Q: An aspartate on a loop of the target, a bacterial ester cyclase, meets both aromatic and acidic side chains from our nanobody binder.

The target sequence is: MDNKMIVQRLVDEVINGRQLDVLDELCTPALAPKLRLAFMQFLEAFGDWRQTVVELVAEADTVVARFRCEGTQTGDWLGLPATGRRMRIDEVYFFRIENGRIVRLWGLEDTWTRRRQLAGEDARLGELGSLS

The starting binder is: QVQLVESGGGLVQAGGSLRLSCAASGFTSPILLSAWYRQAPGKEREWVAAINLIFGSKKYADSVKGRFTISRDNAKNTVYLQMNSLKPEDTAVYYCYVFSDGEYWGQGTQVTVSA

Folding the sequences together gives this model.
Amino acid sequence: MDNKMIVQRLVDEVINGRQLDVLDELCTPALAPKLRLAFMQFLEAFGDWRQTVVELVAEADTVVARFRCEGTQTGDWLGLPATGRRMRIDEVYFFRIENGRIVRLWGLEDTWTRRRQLAGEDARLGELGSLS
Amino acid sequence: QVQLVESGGGLVQAGGSLRLSCAASGFTSPILLSAWYRQAPGKEREWVAAINLIFGSKKYADSVKGRFTISRDNAKNTVYLQMNSLKPEDTAVYYCYVFSDGEYWGQGTQVTVSA
């Protein structure tokens, strides 16, 4: 299974499908329980969360993915009480994959746009990143 | 074919109660969350309550906490909204919302609370 497919399965099966046990197949034993906890907390706060893979780039052992993320905050998260407000933002994640397993990841989220949307401000996706 | 069938709306005096139902059928993917939204004339649609079908948690908008209860009948794939101590401000069209492989909305049921 190539490295891009591992990331695609993470999105389709684990995140969108809520099949958290699949993390044991896609991640190292060290990483899987950490991601399980993080995903449980997040998916509890955004019960209708959905991620779409917009772009995937792979080179050597690294996959970089841009995700389009959507959900409604129906639970408390990061000190913000549940507001029932909808968010739609992009995220970028770097995955290091060794021997067919994710060994670590690092991500950058549009936290400013997300916080404004959850606070009820009329904030659009970060269009400045699309300048051509 | 996915169907959401809402029922239980109507006219009720302030202080009264109603129970809304949303029967879901035709889903080929698991239902992950069910919710109720409402929209009063001239207002934006607002979230009222949700039940997370993966974790079992129930959440409510502040305006309805303590008066409304969301619940599920697992055998019938039906979600309920028990609305007690109704106020004229609760007058709205109530929409069933289901999240599965995408977003699904019911046609809405009218709730009218008279003074």
């Amino acid at each position: 299974m190539d490295n891009k497919m591992i990331v695609q399965r993470l999105v389709d099966e684990v995140i969108n499908g809520r099949q958290l046990d699949v993390l044991d197949e896609l991640c190292t034993p060290a990483l899987a329980p950490k991601l399980r906890l993080a995903f449980m907390q997040f998916l509890e706060a955004f019960g209708d969360w959905r991620q779409t893979v917009v772009e995937l780039v792979a080179e050597a052992d690294t996959v970089v993915a841009r995700f389009r993320c959507e959900g409604t905050q129906t639970g408390d998260w990061l000190g913000l009480p549940a507001t029932g407000r909808r968010m739609r933002i992009d995220e970028v994640y770097f995955f290091r994959i060794e021997n067919g397993r994710i060994v670590r990841l690092w991500g950058l989220e549009d936290t400013w746009t997300r916080r404004r949307q959850l606070a009820g401000e009329d904030a659009r996706l970060g269009e400045l990143g699309s300048l051509s | 074919q996915v169907q959401l069938v809402e029922s239980g709306g109507g006219l009720v005096q302030a202080g009264g109660s109603l129970r809304l139902s949303c029967a879901a059928s035709g889903f080929t993917s698991p239902i992950l969350l069910s919710a109720w939204y409402r929209q009063a004339p001239g207002k934006e649609r607002e979230w009222v309550a949700a039940i997370n079908l993966i974790f079992g948690s129930k959440k409510y908008a502040d305006s309805v906490k303590g008066r409304f209860t969301i619940s599920r009948d697992n055998a019938k794939n039906t979600v309920y909204l028990q609305m007690n101590s109704l106020k004229p401000e609760d007058t709205a069209v109530y929409y069933c919302y289901v999240f599965s492989d995408g977003e699904y909305w019911g046609q809405g049921t009218q709730v009218t609370v008279s003074a």

How should I read what follows?

A: All structures and binding outcomes here are computed, and none is measured. Numbering runs sequentially along each chain, not by an antibody scheme. That aspartate is the target's Asp48. Each variant is compared with the parent sequence, meaning the best design up to that point.

Q: Would swapping the parent sequence for the Y97M variant improve our hit?

A: No, a large setback is predicted. The binder's Tyr97, in CDR3, lies against the target's Asp48 and hydrogen-bonds to it. With methionine, no reliable bound structure emerges, plausibly because both the ring and its hydroxyl are gone.

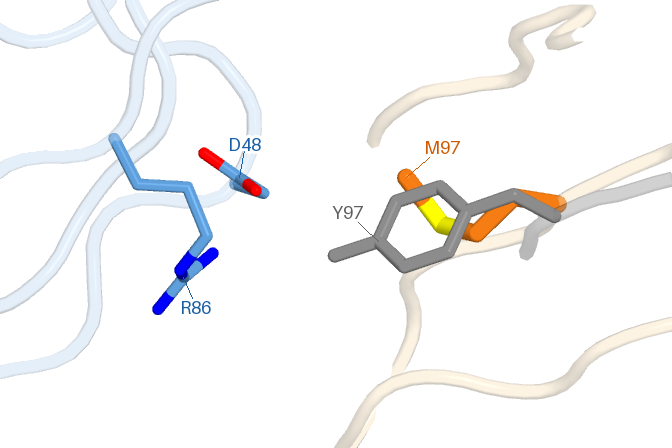
Y97M is shown near the target's Asp48 and Arg86, with the old side chain gray, the new one orange and target residues blue. Each close-up shows one of several predicted models, with close polar atoms joined by dashes; the description keeps to bonds found in a majority of the models.

Q: Does N52D leave the binder's affinity intact?

A: No, predicted affinity drops. Asn52, in CDR2, only grazes the target's Leu43, Glu44 and Gly47, yet aspartate leaves the binding position uncertain. A negative charge beside Glu44 may be unwelcome.

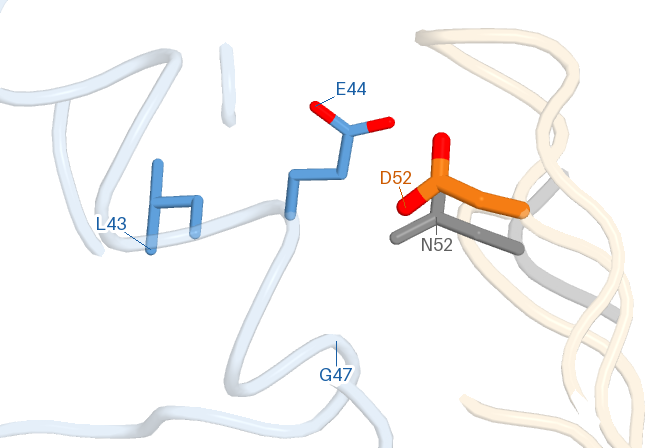
N52D is shown with the target's Leu43, Glu44 and Gly47.

Q: What would you expect from D101A?

A: Expect much weaker binding, likely. Asp101, in CDR3, just brushes the target's Arg50, and the alanine variant has no dependable placement. Some attraction to the arginine may be lost, but so faint a contact hardly explains the size of the drop.

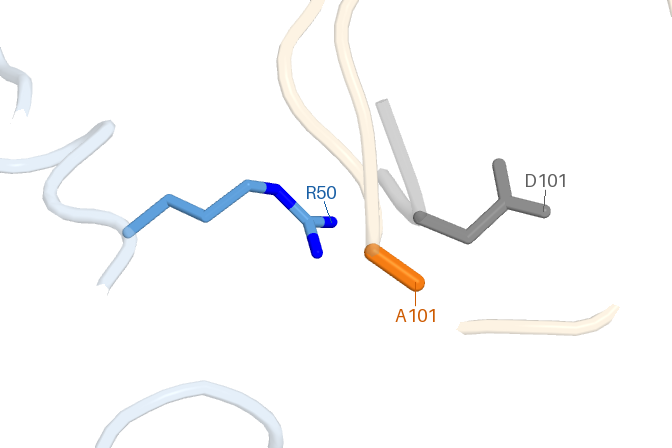
D101A is shown with the target's Arg50.

Q: Does the F99I variant hold on more tightly?

A: Seemingly not; its modelled grip loosens sharply. Phe99, in CDR3, rests against the target's Asp48, Trp49 and Arg50. Isoleucine is also hydrophobic but yields no convincing complex, suggesting that the broad, flat ring matters.

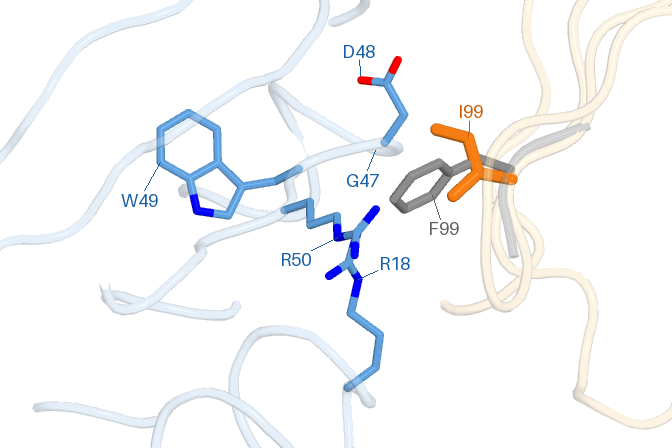
The F99I variant is laid onto the earlier design's pose, with the target's Arg18, Gly47, Asp48, Trp49 and Arg50.

Q: Is it true that I54V would leave binding unaffected?

A: No, predicted binding rises. Ile54, in CDR2, leans on the target's Arg18, and valine keeps that contact with one carbon fewer. The smaller side chain may fit more comfortably, though the contact itself does not explain the gain. I54V joins the parent sequence.

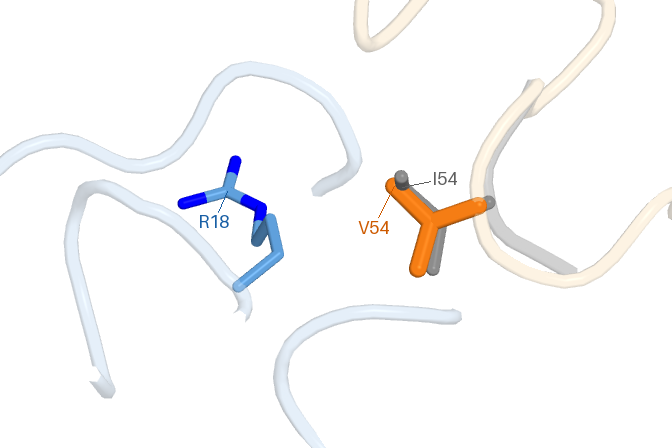
I54V is shown with the target's Arg18.

Q: Would adopting F99Q improve our hit?

A: No, the prediction is a severe setback. In the new parent sequence, Phe99 still sits against the target's Asp48. Glutamine could in principle hydrogen-bond there, but the variant finds no trustworthy pose. Like isoleucine, it lacks the aromatic face this spot appears to prefer.

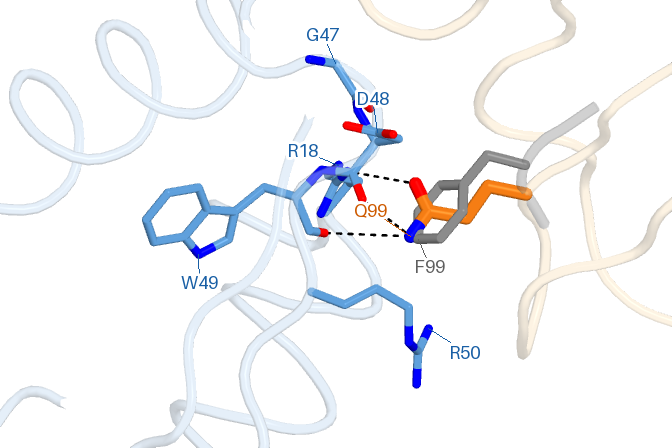
F99Q is shown with the target's Arg18, Gly47, Asp48, Trp49 and Arg50.

Q: Does affinity survive D101W intact?

A: No, computed affinity falls steeply. Asp101 now has no consistent contact with the target, yet tryptophan leaves the complex poorly defined. Since both small and bulky replacements fare badly, aspartate may help shape CDR3, something the contacts cannot confirm.

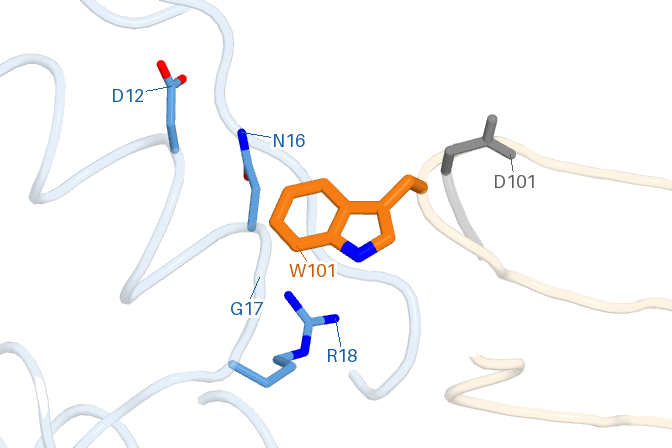
The D101W variant is laid onto the earlier design's pose, with the target's Asp12, Asn16, Gly17 and Arg18.

Q: What should I expect if F55I is applied?

A: Expect weaker binding, probably. Phe55, in CDR2, now covers the target's helical residues Leu20, Met40, Leu43 and Glu44. Isoleucine retains Leu43 and Glu44 but no longer reaches Leu20 or Met40. The binder's Lys59 gains a salt bridge to Glu44, apparently too little to offset the lost hydrophobic cover.

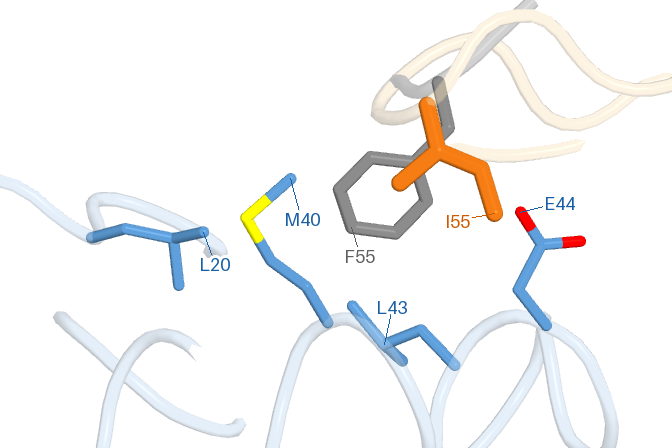
F55I is shown with the target's Leu20, Met40, Leu43 and Glu44.

Q: Does the G102W variant grip more tightly?

A: Seemingly not; its predicted grip stays similar. Gly102, in CDR3, scarcely meets the target's Arg50, whereas tryptophan settles against it. Elsewhere, the binder's Glu103 is no longer close to the like-charged Asp48, but its Phe55 loses Leu20. Gains and losses may cancel, and the parent sequence stays.

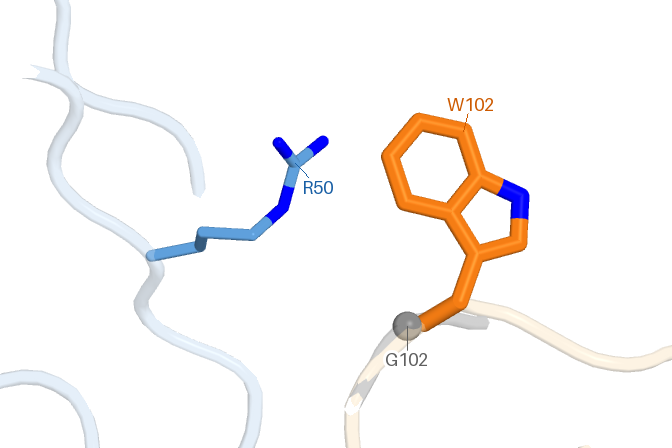
G102W is shown with the target's Arg50.

Q: Is it true that F55G makes no difference to binding?

A: No, modelled binding drops heavily. Glycine removes the whole side chain that covers the target's Leu20, Met40, Leu43 and Glu44, and no credible bound arrangement remains. That suggests this largely hydrophobic patch needs filling.

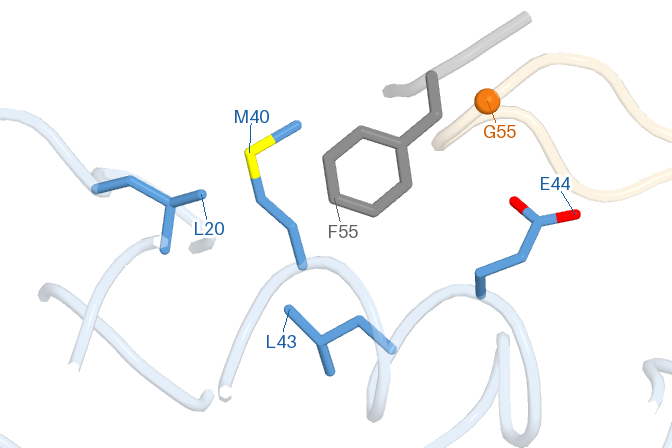
F55G is shown with the target's Leu20, Met40, Leu43 and Glu44.

Q: Would switching to N52E improve our hit?

A: No, a major setback is predicted. Asn52 sits lightly by the target's Leu43, Glu44 and Gly47, and glutamate, like aspartate, leaves the docking unresolved. Both acids bring negative charge toward Glu44 and remove an amide that can donate hydrogen bonds; either could be the cause.

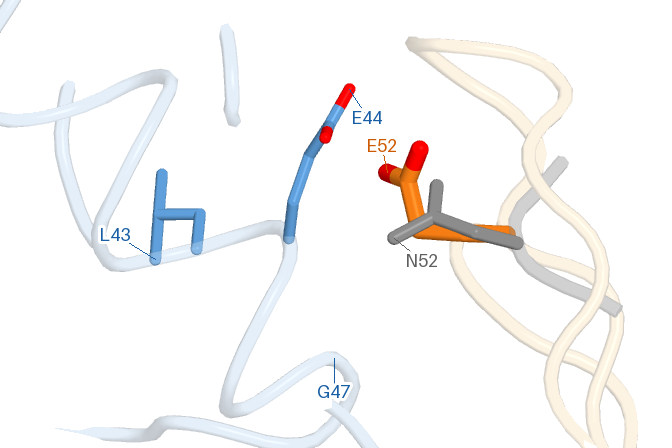
N52E is shown with the target's Leu43, Glu44 and Gly47.

Q: Does L32Y preserve affinity?

A: No, predicted affinity drops. Leu32, in CDR1, rests on the target's Arg18. Tyrosine keeps that contact, reaches Gly17 and hydrogen-bonds to its backbone. The binder's Asp101 also gains a backbone hydrogen bond with Arg50, while its Phe55 loses Leu20. That loss accompanies G102W too, with no net cost, so the contacts do not fully explain the decline.

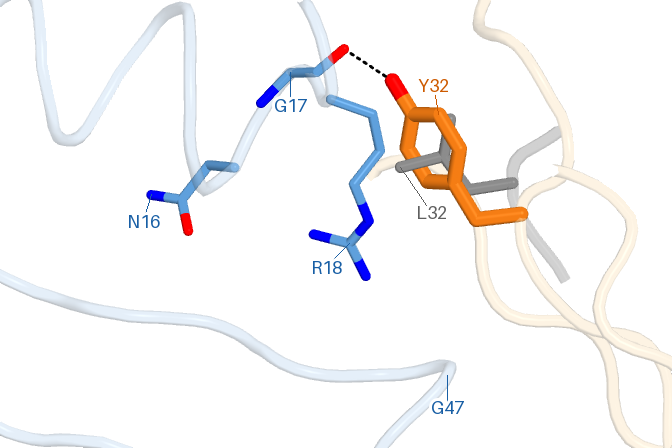
L32Y is shown with the target's Asn16, Gly17, Arg18 and Gly47.

Q: What would you expect with F55T?

A: Expect far weaker binding, most likely. Threonine hydrogen-bonds to the target's Glu44 but gives up the ring's packing against Leu20, Met40, Leu43 and Glu44. Alongside isoleucine and glycine, this suggests that position 55 needs hydrophobic bulk, for which a polar contact is a poor substitute.

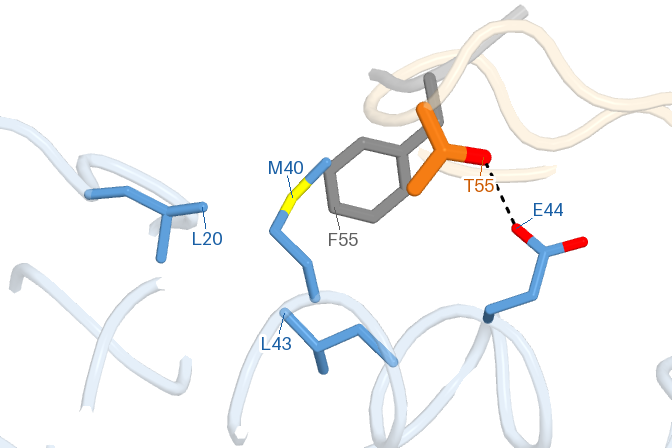
F55T is shown with the target's Leu20, Met40, Leu43 and Glu44.

Q: Does the Y97D variant hold the target more firmly?

A: Seemingly not; its computed grip loosens greatly. Tyr97's packing and hydrogen bond with the target's Asp48 vanish, and aspartate makes no lasting contact. In the binder, Ser57 now presses against Glu44, while framework Trp47 loses Thr74. Repulsion from Asp48 may contribute, but neutral methionine also fares badly, so losing tyrosine is the likelier common cause.

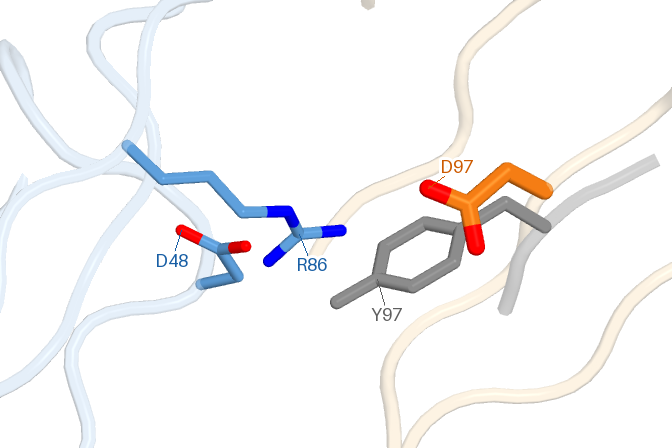
Y97D is shown with the target's Asp48 and Arg86.

Q: Is it true that L33N would leave binding unaffected?

A: No, binding is predicted to rise. Leu33, in CDR1, lies against the target's Gly47, and asparagine does the same. A smaller polar side chain may suit the exposed backbone of this loop, though the unchanged contact does not establish why. L33N joins the parent sequence.

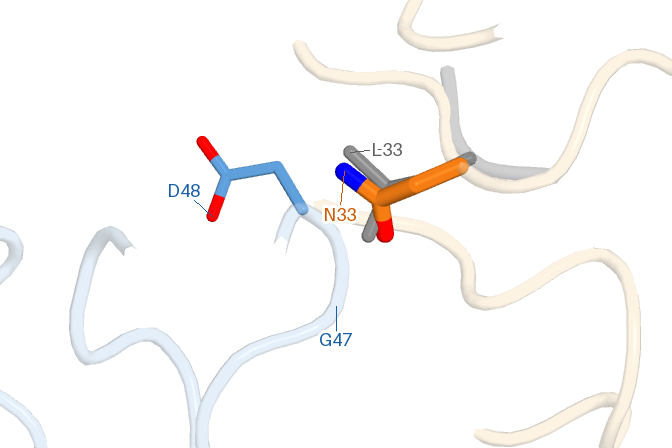
L33N is shown with the target's Gly47 and Asp48.

Q: Which design comes out best overall?

A: The I54V+L33N variant, which is predicted to bind far better than the start and has a confidently modelled interface.

Its sequence is: QVQLVESGGGLVQAGGSLRLSCAASGFTSPILNSAWYRQAPGKEREWVAAINLVFGSKKYADSVKGRFTISRDNAKNTVYLQMNSLKPEDTAVYYCYVFSDGEYWGQGTQVTVSA

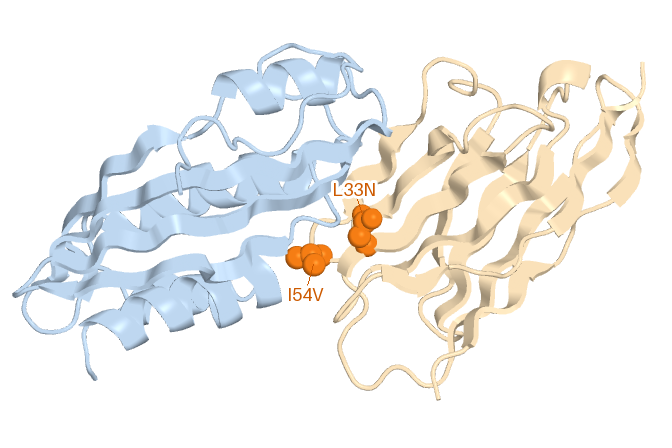
The final complex shows the target in pale blue and the binder in pale orange, with the side chains changed by I54V+L33N as orange spheres.

Q: So what does this target want from a binder?

A: The predictions favor aromatic side chains at the core: the binder's Phe55 over the target's Leu20, Met40, Leu43 and Glu44, and its Tyr97 and Phe99 against Asp48, with the tyrosine supplying a hydrogen bond. They favor a neutral amide at Asn52, which in the final model hydrogen-bonds to the target's Leu43 backbone, and keeping Asp101, for reasons that remain unclear. Modest side chains do well along the target's loops, with the binder's Leu32 and Val54 against Arg18 and its Asn33 against Gly47.

Other modelled contacts are untested by mutation. The binder's Ser57 hydrogen-bonds to Glu44, its Glu103 forms a salt bridge with Arg86, and its Trp47, Ala50 and Lys59 gather around Thr74.

The predictions argue against acids at binder position 52, tyrosine at 32, and non-aromatic replacements at 55, 97 or 99. Tryptophan at 102 is tolerated without benefit, so an added contact alone is no reason to expect tighter binding.